Client: The target is a dinitrogenase iron-molybdenum cofactor biosynthesis domain-containing protein from unclassified Planctomycetota.

Target sequence: MNPNDGRRRIALPLTGGRLAEHFGRCEQFVIYQTDPERGSVGPCEMVAAPPHQPGMLPGWLAEKGVDVIIARGMGPRAVREFESRGIEVVVGATDDHANTIILSYLSGDLASGGNVCDH

Starting nanobody, numbered sequentially: QVQLVESGGGSVQAGGSLRLSCAASGSTTSLHLLGWFRQAPGKEREGVAALDLLLDSTYYADSVKGRFTVSLDNAKNTVYLQMNSLKPEDTALYYCAASNYWRLGRRGPENFQYWGQGTQVTVSA

Modelled complex:
């Protein structure tokens, strides 16, 4: 963890230039460099997804320095695999466009599952 | 690693129109802001128009609103500034600028990393 800089590399899986329905069946990832404390977005990069191998993505994204993956949904096994490699999983993105999703994440509005605590 | 080349400047009578073009090349897929700035002699460079690609929005200086239109052709990586109803006070060197950094509400020249060489616009009375 980079001490005190708060910067996050955030990956979104894409198919046809839009958020993929499933993170494991995507053509590409866009990786945003962000500073959530400043509300800023730095350079992004587009990388081709690796050939289809089940279970490959958490390690592959970790090697690219990804801190967060944002996906439409993800099963609990996959969530644990990402988290075991230090990658936070954010699910429930409802928009198709990566720019809209990243802005929602930075504003705290990508909270589709995070705002209710049952007591 | 982005190069910007402006074209379309020239001389025109007041009330006339010009269309500026800015061809972008290099690492353009990560750009978040595109903008047009101008600088008249003895004055500071000022923002004229901007495209915010993250917010999908456009911004204009009050002095040009309603007369100038900024647009982007993604297929050609070219940003345009259509300038209508030109006035002598629009005379300036016009610059295209780009940024791969974005912060909400920050569109001044200090937020742009890439600049063209400028194209002169001269509007005679």
């Amino acid at each position: 963890m980079n001490p005190n800089d708060g910067r996050r590399r955030i990956a979104l899986p894409l198919t046809g230039g839009r958020l993929a329905e499933h993170f494991g069946r995507c053509e590409q990832f866009v990786i945003y460099q962000t500073d959530p404390e400043r509300g800023s977005v730095g350079p992004c990069e587009m990388v081709a997804a690796p050939p289809h191998q089940p279970g490959m993505l958490p390690g592959w994204l970790a090697e690219k320095g990804v801190d967060v993956i944002i996906a439409r949904g993800m099963g609990p096994r996959a969530v644990r695999e990402f988290e075991s490699r230090g990658i936070e999983v954010v699910v429930g993105a409802t928009d198709d466009h990566a720019n809209t999703i990243i802005l929602s994440y930075l504003s705290g509005d990508l909270a589709s599952g995070g705002n209710v605590c049952d007591h | 690693q982005v190069q910007l080349v402006e074209s379309g400047g020239g001389s025109v009578q007041a009330g006339g129109s010009l269309r500026l073009s800015c061809a972008a090349s290099g690492s353009t897929t990560s750009l978040h802001l595109l903008g047009w700035f101008r600088q008249a002699p003895g004055k500071e460079r000022e923002g004229v128009a901007a495209l915010d690609l993250l917010l999908d929005s456009t911004y204009y200086a009050d002095s040009v609103k309603g007369r100038f239109t900024v647009s982007l052709d993604n297929a050609k990586n070219t940003v345009y500034l259509q300038m209508n109803s030109l006035k002598p006070e629009d005379t300036a060197l016009y610059y295209c600028a780009a940024s791969n950094y974005w912060r909400l509400g920050r569109r001044g020249p200090e937020n742009f990393q890439y600049w063209g060489q400028g194209t002169q616009v001269t509007v005679s009375a």

Consultant: Every structure and outcome here is a computed view of the interface, not a laboratory finding.

Client: Would you expect swapping the binder's His32 to Phe and Arg103 to Gln to destabilise the complex?

Consultant: No, it is likely stabilised. In CDR1, Phe32 gives up histidine's hydrogen bond to the backbone of target Gly42, but keeps target Val41 and adds Tyr32. In CDR3, Arg103 sits near target Arg38, like charge against like, whereas neutral Gln103 hydrogen-bonds to that residue's backbone. Either swap could be responsible, and both enter the parent sequence.

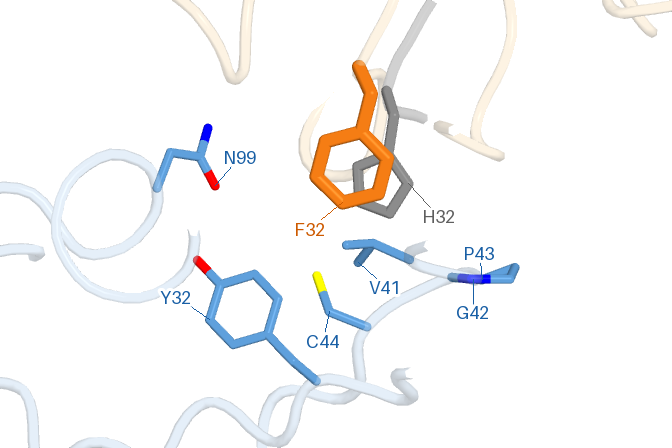
His32 to Phe near target Tyr32 and Val41, with the old side chain gray, the new one orange and target residues blue. Only one of the repeated predictions is pictured each time, with dashes for its possible hydrogen bonds; the text goes by what most predictions agree on, which may be fewer bonds.

Client: How do Phe32 to Ile and Leu53 to Phe affect the thermodynamic favourability of binding?

Consultant: It is predicted to fall sharply, with no reliable placement of the binder. Isoleucine may fit poorly where the ring meets target Tyr32 and Val41, or Phe53 may crowd CDR2, where leucine only grazes target Asn99. The parent sequence stays.

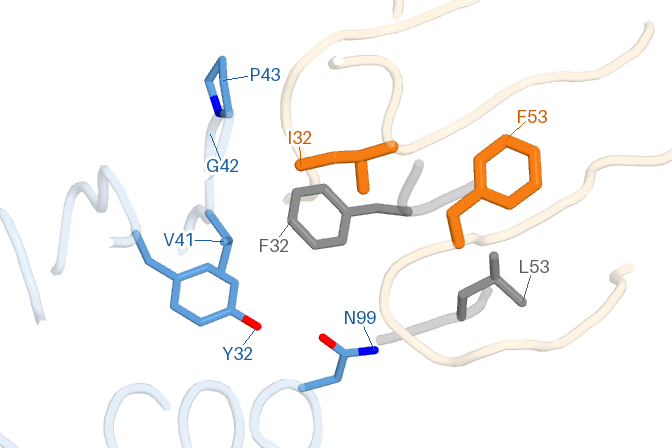
Phe32 to Ile and Leu53 to Phe, with target Tyr32, Val41 and Asn99.

Client: Claim: the variant with Ser30 to Thr and Leu53 to Trp binds better than the parent sequence. Agree or disagree?

Consultant: Disagree; it is predicted to bind worse. Thr30 rests against target Cys44, and CDR1 gains hydrogen bonds. But Trp53 still only brushes target Asn99, and binder Leu55 loses target Leu103. The large ring may disturb CDR2 while adding little.

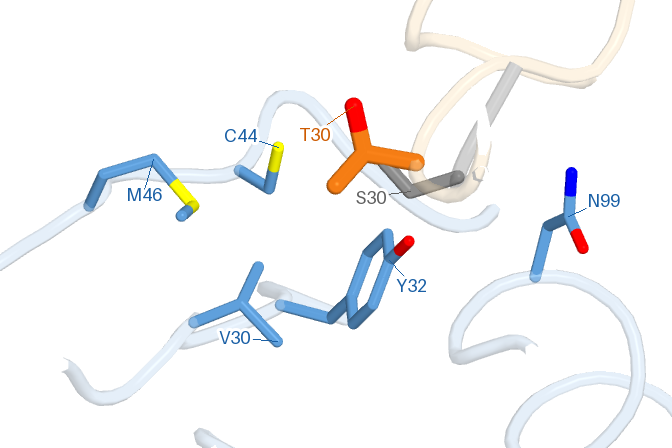
Ser30 to Thr near target Tyr32 and Cys44, with the old binder laid onto the new pose.

Client: What is the expected affinity change for Ser30 to Thr with Trp102 to Gly?

Consultant: A large predicted decrease, with no dependable binding mode. Binder Trp102 lies against target Val41 and pairs with it backbone to backbone, along a strand. Glycine removes the ring and may loosen that pairing, making it the likelier culprit.

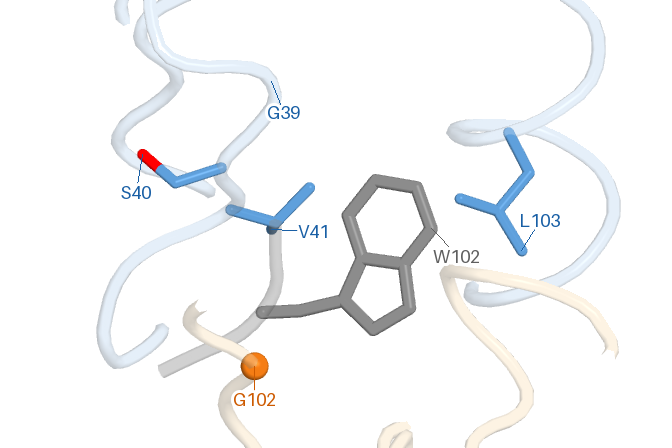
Trp102 to Gly, with target Ser40, Val41 and Leu103.

Client: Would you expect Leu55 to Gln to destabilise the complex?

Consultant: No, it is likely stabilised. Like leucine, Gln55 leans on Leu103 in the target's helix, and binder Leu104 gains a backbone hydrogen bond with target Gly39. Glutamine may keep the contact while offering water a polar tip. It joins the parent sequence.

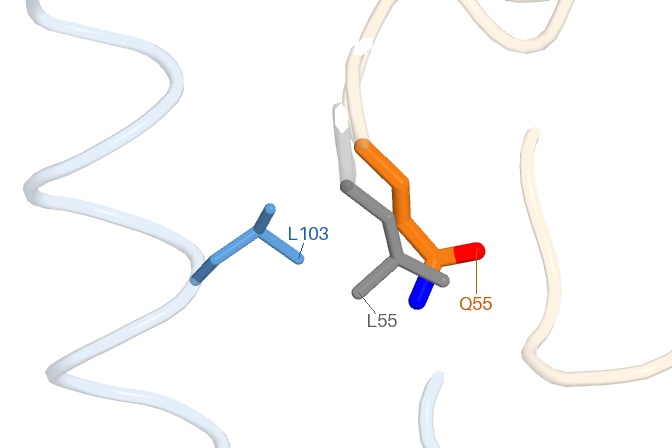
Leu55 to Gln beside target Leu103.

Client: How do Leu54 to Ile and Tyr101 to Asn affect the favourability of binding?

Consultant: It drops steeply in the prediction, and the binder's position becomes uncertain. Tyr101 hydrogen-bonds to target Ser40 and covers Ser40 through Gly42, a stretch asparagine is probably too short to span. Isoleucine's branching could also spoil the fit against target Asn99 and Leu103.

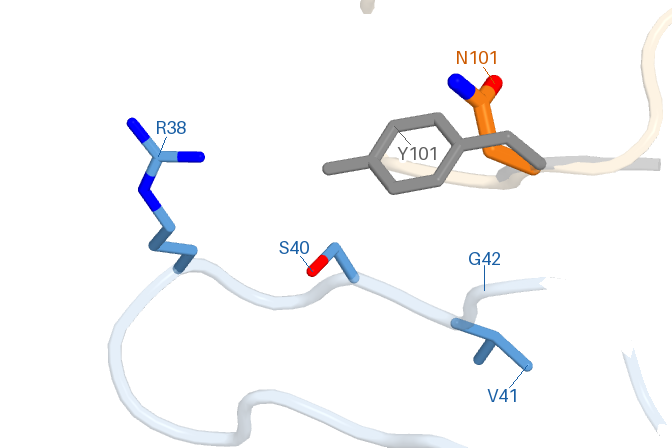
Tyr101 to Asn near target Ser40, Val41 and Gly42, with the variant laid onto the earlier pose.

Client: Claim: Ser30 to Thr with Leu54 to Met beats the parent sequence. Agree?

Consultant: Agree, it is predicted to bind better. Threonine's extra methyl group may explain its firmer contact with target Cys44. Met54 meets target Asn99 and Leu103 as leucine does, perhaps more adaptably. The backbone bond to target Gly39 disappears, so it seems dispensable. Both swaps carry forward, though their shares are unclear.

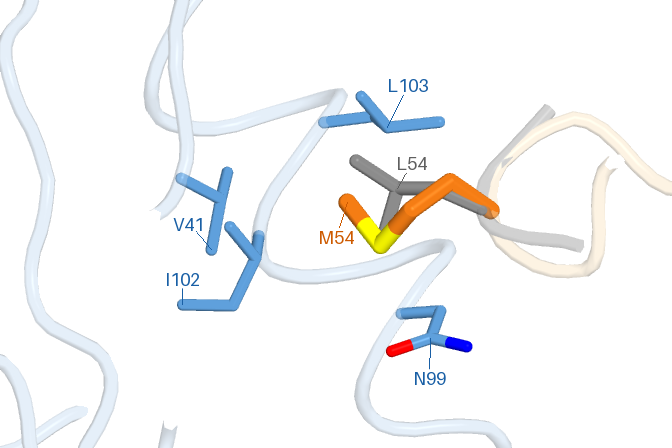
Leu54 to Met, with target Val41, Asn99 and Leu103.

Client: What affinity change is expected for Leu53 to Gln with Met54 to Gly?

Consultant: A predicted decrease. Gln53 loses the backbone hydrogen bond that Leu53 makes to target Asn99, and Gly54 has no side chain to press against Asn99 and Leu103. CDR1 picks up contacts, apparently too little to make up for CDR2's looser hold on the helix.

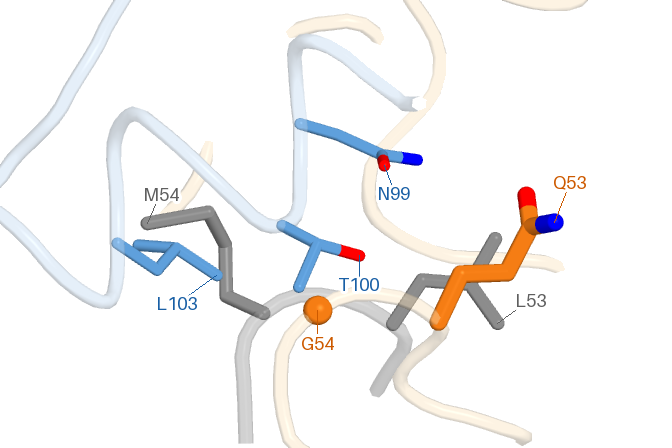
Met54 to Gly and Leu53 to Gln near target Asn99 and Leu103, with the old binder laid onto the new pose.

Client: Would Phe32 to His with Asn100 to Ser destabilise the complex?

Consultant: No, stability likely stays about the same. His32 trades contact with target Tyr32 and Cys44 for a hydrogen bond to the Gly42 backbone, while Ser100 touches target Pro43 just as asparagine does. Gains and losses may cancel, and the parent sequence is kept.

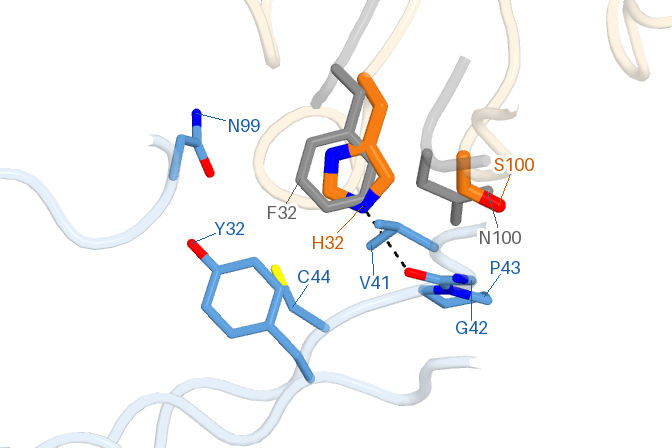
Phe32 to His and Asn100 to Ser, with target Tyr32, Gly42 and Pro43.

Client: How is the favourability of binding affected by Thr29 to Ile and Phe32 to Leu?

Consultant: It is predicted to go down. Ile29 makes fuller contact with target Met46, but Leu32 no longer reaches target Tyr32, and binder Tyr101 loses target Val41. A flat ring may suit position 32 better than a branched chain, though the swap at 29 could contribute.

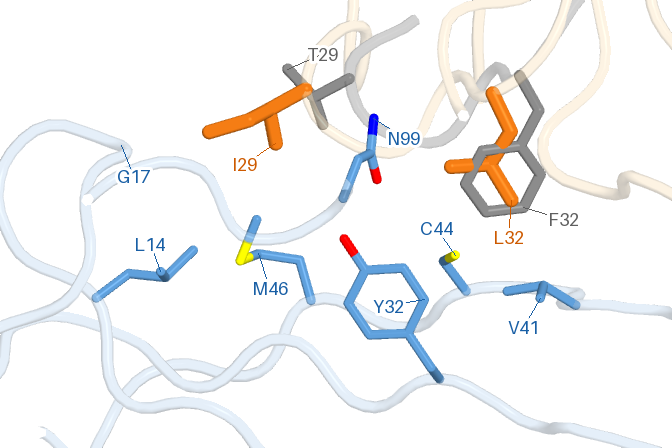
Phe32 to Leu and Thr29 to Ile, with target Tyr32, Val41 and Met46.

Client: Claim: Met54 to Leu with Gln103 to Ile makes a better binder. Agree or disagree?

Consultant: Disagree; the prediction is weaker binding. Leu54 keeps methionine's contacts and adds target Val41. Ile103, however, cannot form glutamine's hydrogen bond to the backbone of target Arg38, and only skims Ser40. That loss looks the more probable cause.

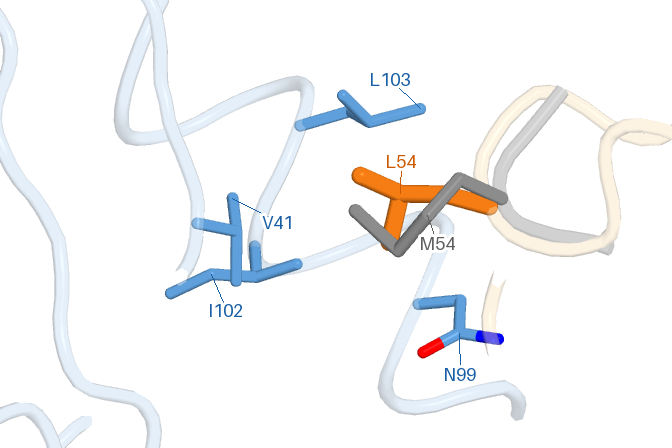
Met54 to Leu, with target Val41, Asn99 and Leu103.

Client: What is the expected affinity change for Asp56 to Gly with Tyr101 to Glu?

Consultant: A large predicted decrease. Position 56 has no lasting target contact either way. Glu101 touches target Gly42 and Pro43 but loses Ser40 and Val41, and the binder shifts, pulling Trp102's side chain off target Val41. Binder Thr29 gains hydrogen bonds, which apparently cannot offset the missing tyrosine ring.

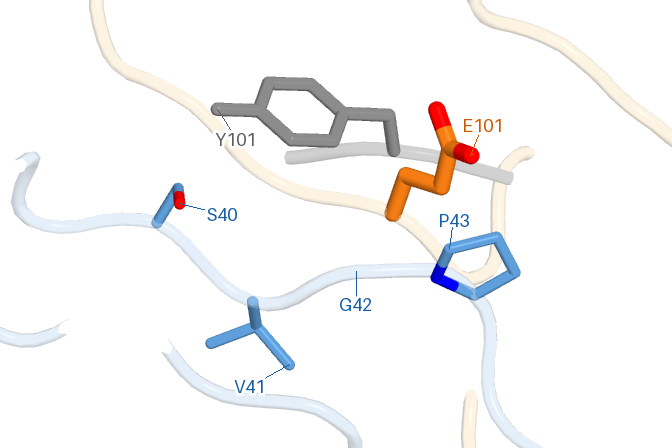
Tyr101 to Glu, with target Ser40 through Pro43.

Client: Would you expect Thr29 to Val with Gln103 to Val to destabilise the complex?

Consultant: Yes, it is likely destabilised. Val29 settles against target Met46 and Val103 retains target Ser40, but the hydrogen bond to the Arg38 backbone is gone again. That suggests position 103 needs a polar tip, although Val29 may share the blame.

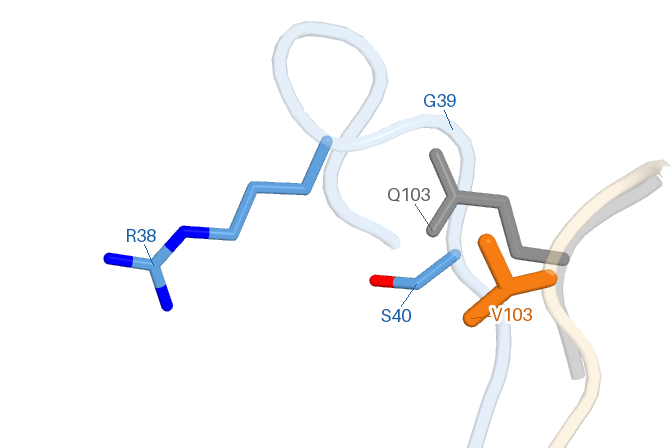
Gln103 to Val, with target Arg38, Gly39 and Ser40.

Client: How does Leu104 to Tyr affect the favourability of binding?

Consultant: It is essentially unaffected in the prediction. Leucine hardly reaches target Gly39, while tyrosine lies against it and forms a backbone-to-backbone hydrogen bond. The added contact brings no evident benefit, so Leu104 stays.

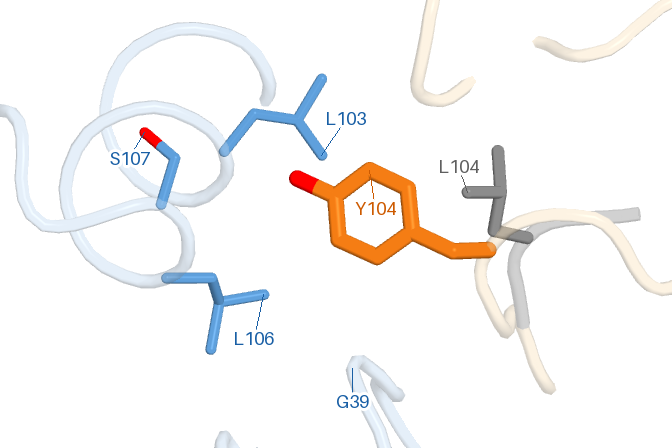
Leu104 to Tyr, with target Gly39, Leu103 and Leu106.

Client: Claim: Leu53 to Val with Tyr101 to Asn improves on the parent sequence. Agree?

Consultant: Disagree; predicted binding is far worse, with no trustworthy pose. Valine might disturb position 53's backbone bond to target Asn99. Still, every variant replacing Tyr101 fares very badly, whatever accompanies it, which points to its hold on target Ser40 through Gly42.

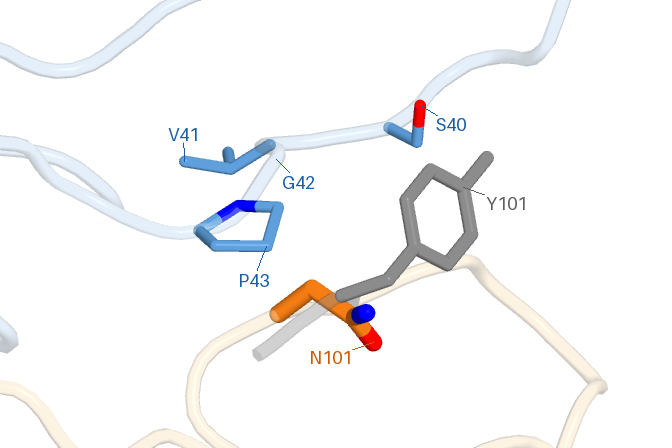
Tyr101 to Asn, with target Ser40, Val41 and Gly42.

Client: What affinity change is expected for Asn100 to Ser with Asn111 to Asp?

Consultant: A predicted increase. Ser100 leaves target Pro43 to hydrogen-bond with the Cys44 backbone, and the binder shifts. Its Thr29 now bonds to the backbones of target Gly17 and Asn99 and touches His97. Position 111 makes no steady target contact before or after, but Ser100 only ties when paired with His32, so Asp111 may help indirectly. Both enter the parent sequence.

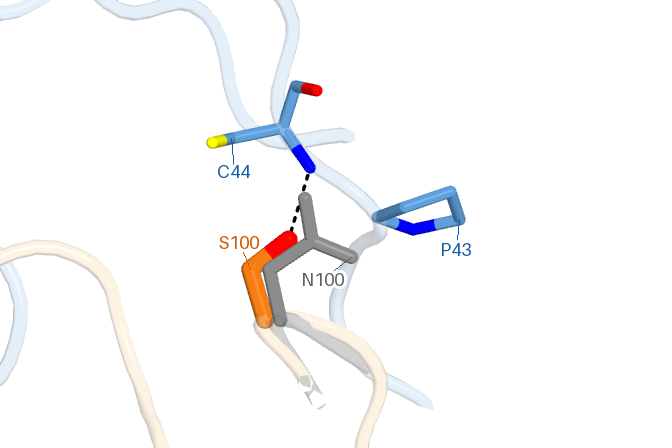
Asn100 to Ser near target Pro43 and Cys44, with the old binder laid onto the new pose.

Client: Would Thr30 to Ser with Ser100 to Asn destabilise the complex?

Consultant: Yes, it is likely destabilised. Ser30 loses the backbone hydrogen bond to target Tyr32 and nearly leaves Cys44, while Asn100 returns to target Pro43. The binder shifts and Thr29's new contacts vanish. Asp111 remains, so it seems insufficient by itself to hold that arrangement.

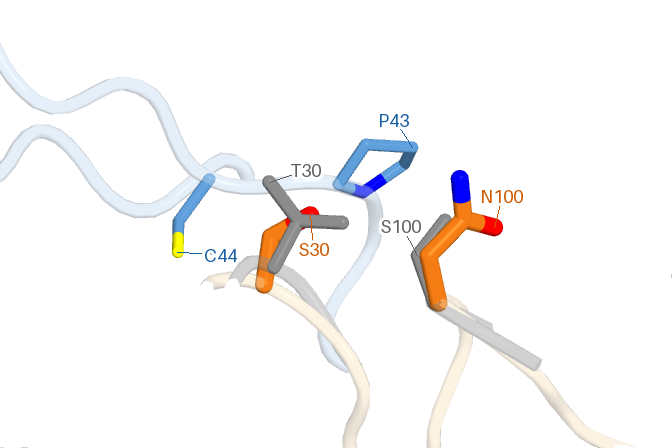
Ser100 to Asn and Thr30 to Ser near target Pro43 and Cys44, with the old binder laid onto the new pose.

Client: Which design comes out best, and what does this target want?

Consultant: The best carries Thr30, Phe32, Met54, Gln55, Ser100, Gln103 and Asp111. It has a confidently modelled interface and is predicted to bind far better than the starting nanobody.

Its sequence: QVQLVESGGGSVQAGGSLRLSCAASGSTTTLFLLGWFRQAPGKEREGVAALDLMQDSTYYADSVKGRFTVSLDNAKNTVYLQMNSLKPEDTALYYCAASSYWQLGRRGPEDFQYWGQGTQVTVSA

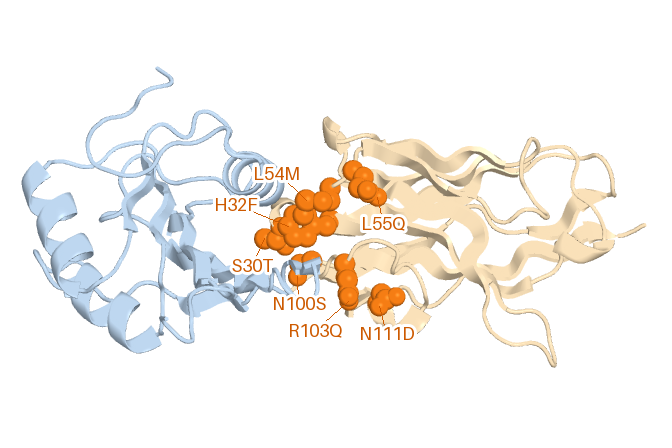
The whole final complex, with the target pale blue, the binder pale orange and side chains that differ from the start as orange spheres.

Consultant: The predictions favour a CDR3 that follows the target from Arg38 to Cys44. That means a small polar Ser100 bonding to the Cys44 backbone, Tyr101 covering Ser40, Gly42 and Pro43, Trp102 pairing its backbone with Val41, and a neutral Gln103 bonding to the Arg38 backbone.

In CDR1 they favour Thr29 reaching target Gly17 and Asn99, Thr30 against Cys44, and a ring at 32 against Val41. In CDR2, a flexible, nonpolar Met54 suits target Val41 and Leu103, with polar Gln55 alongside.

They argue against giving up the aromatic side chains at 101 and 102, placing branched nonpolar residues at 29, 32 or 103, adding bulk at 53, or stripping 54 to glycine. Most of these swaps come in pairs, so the case against each one is an inference.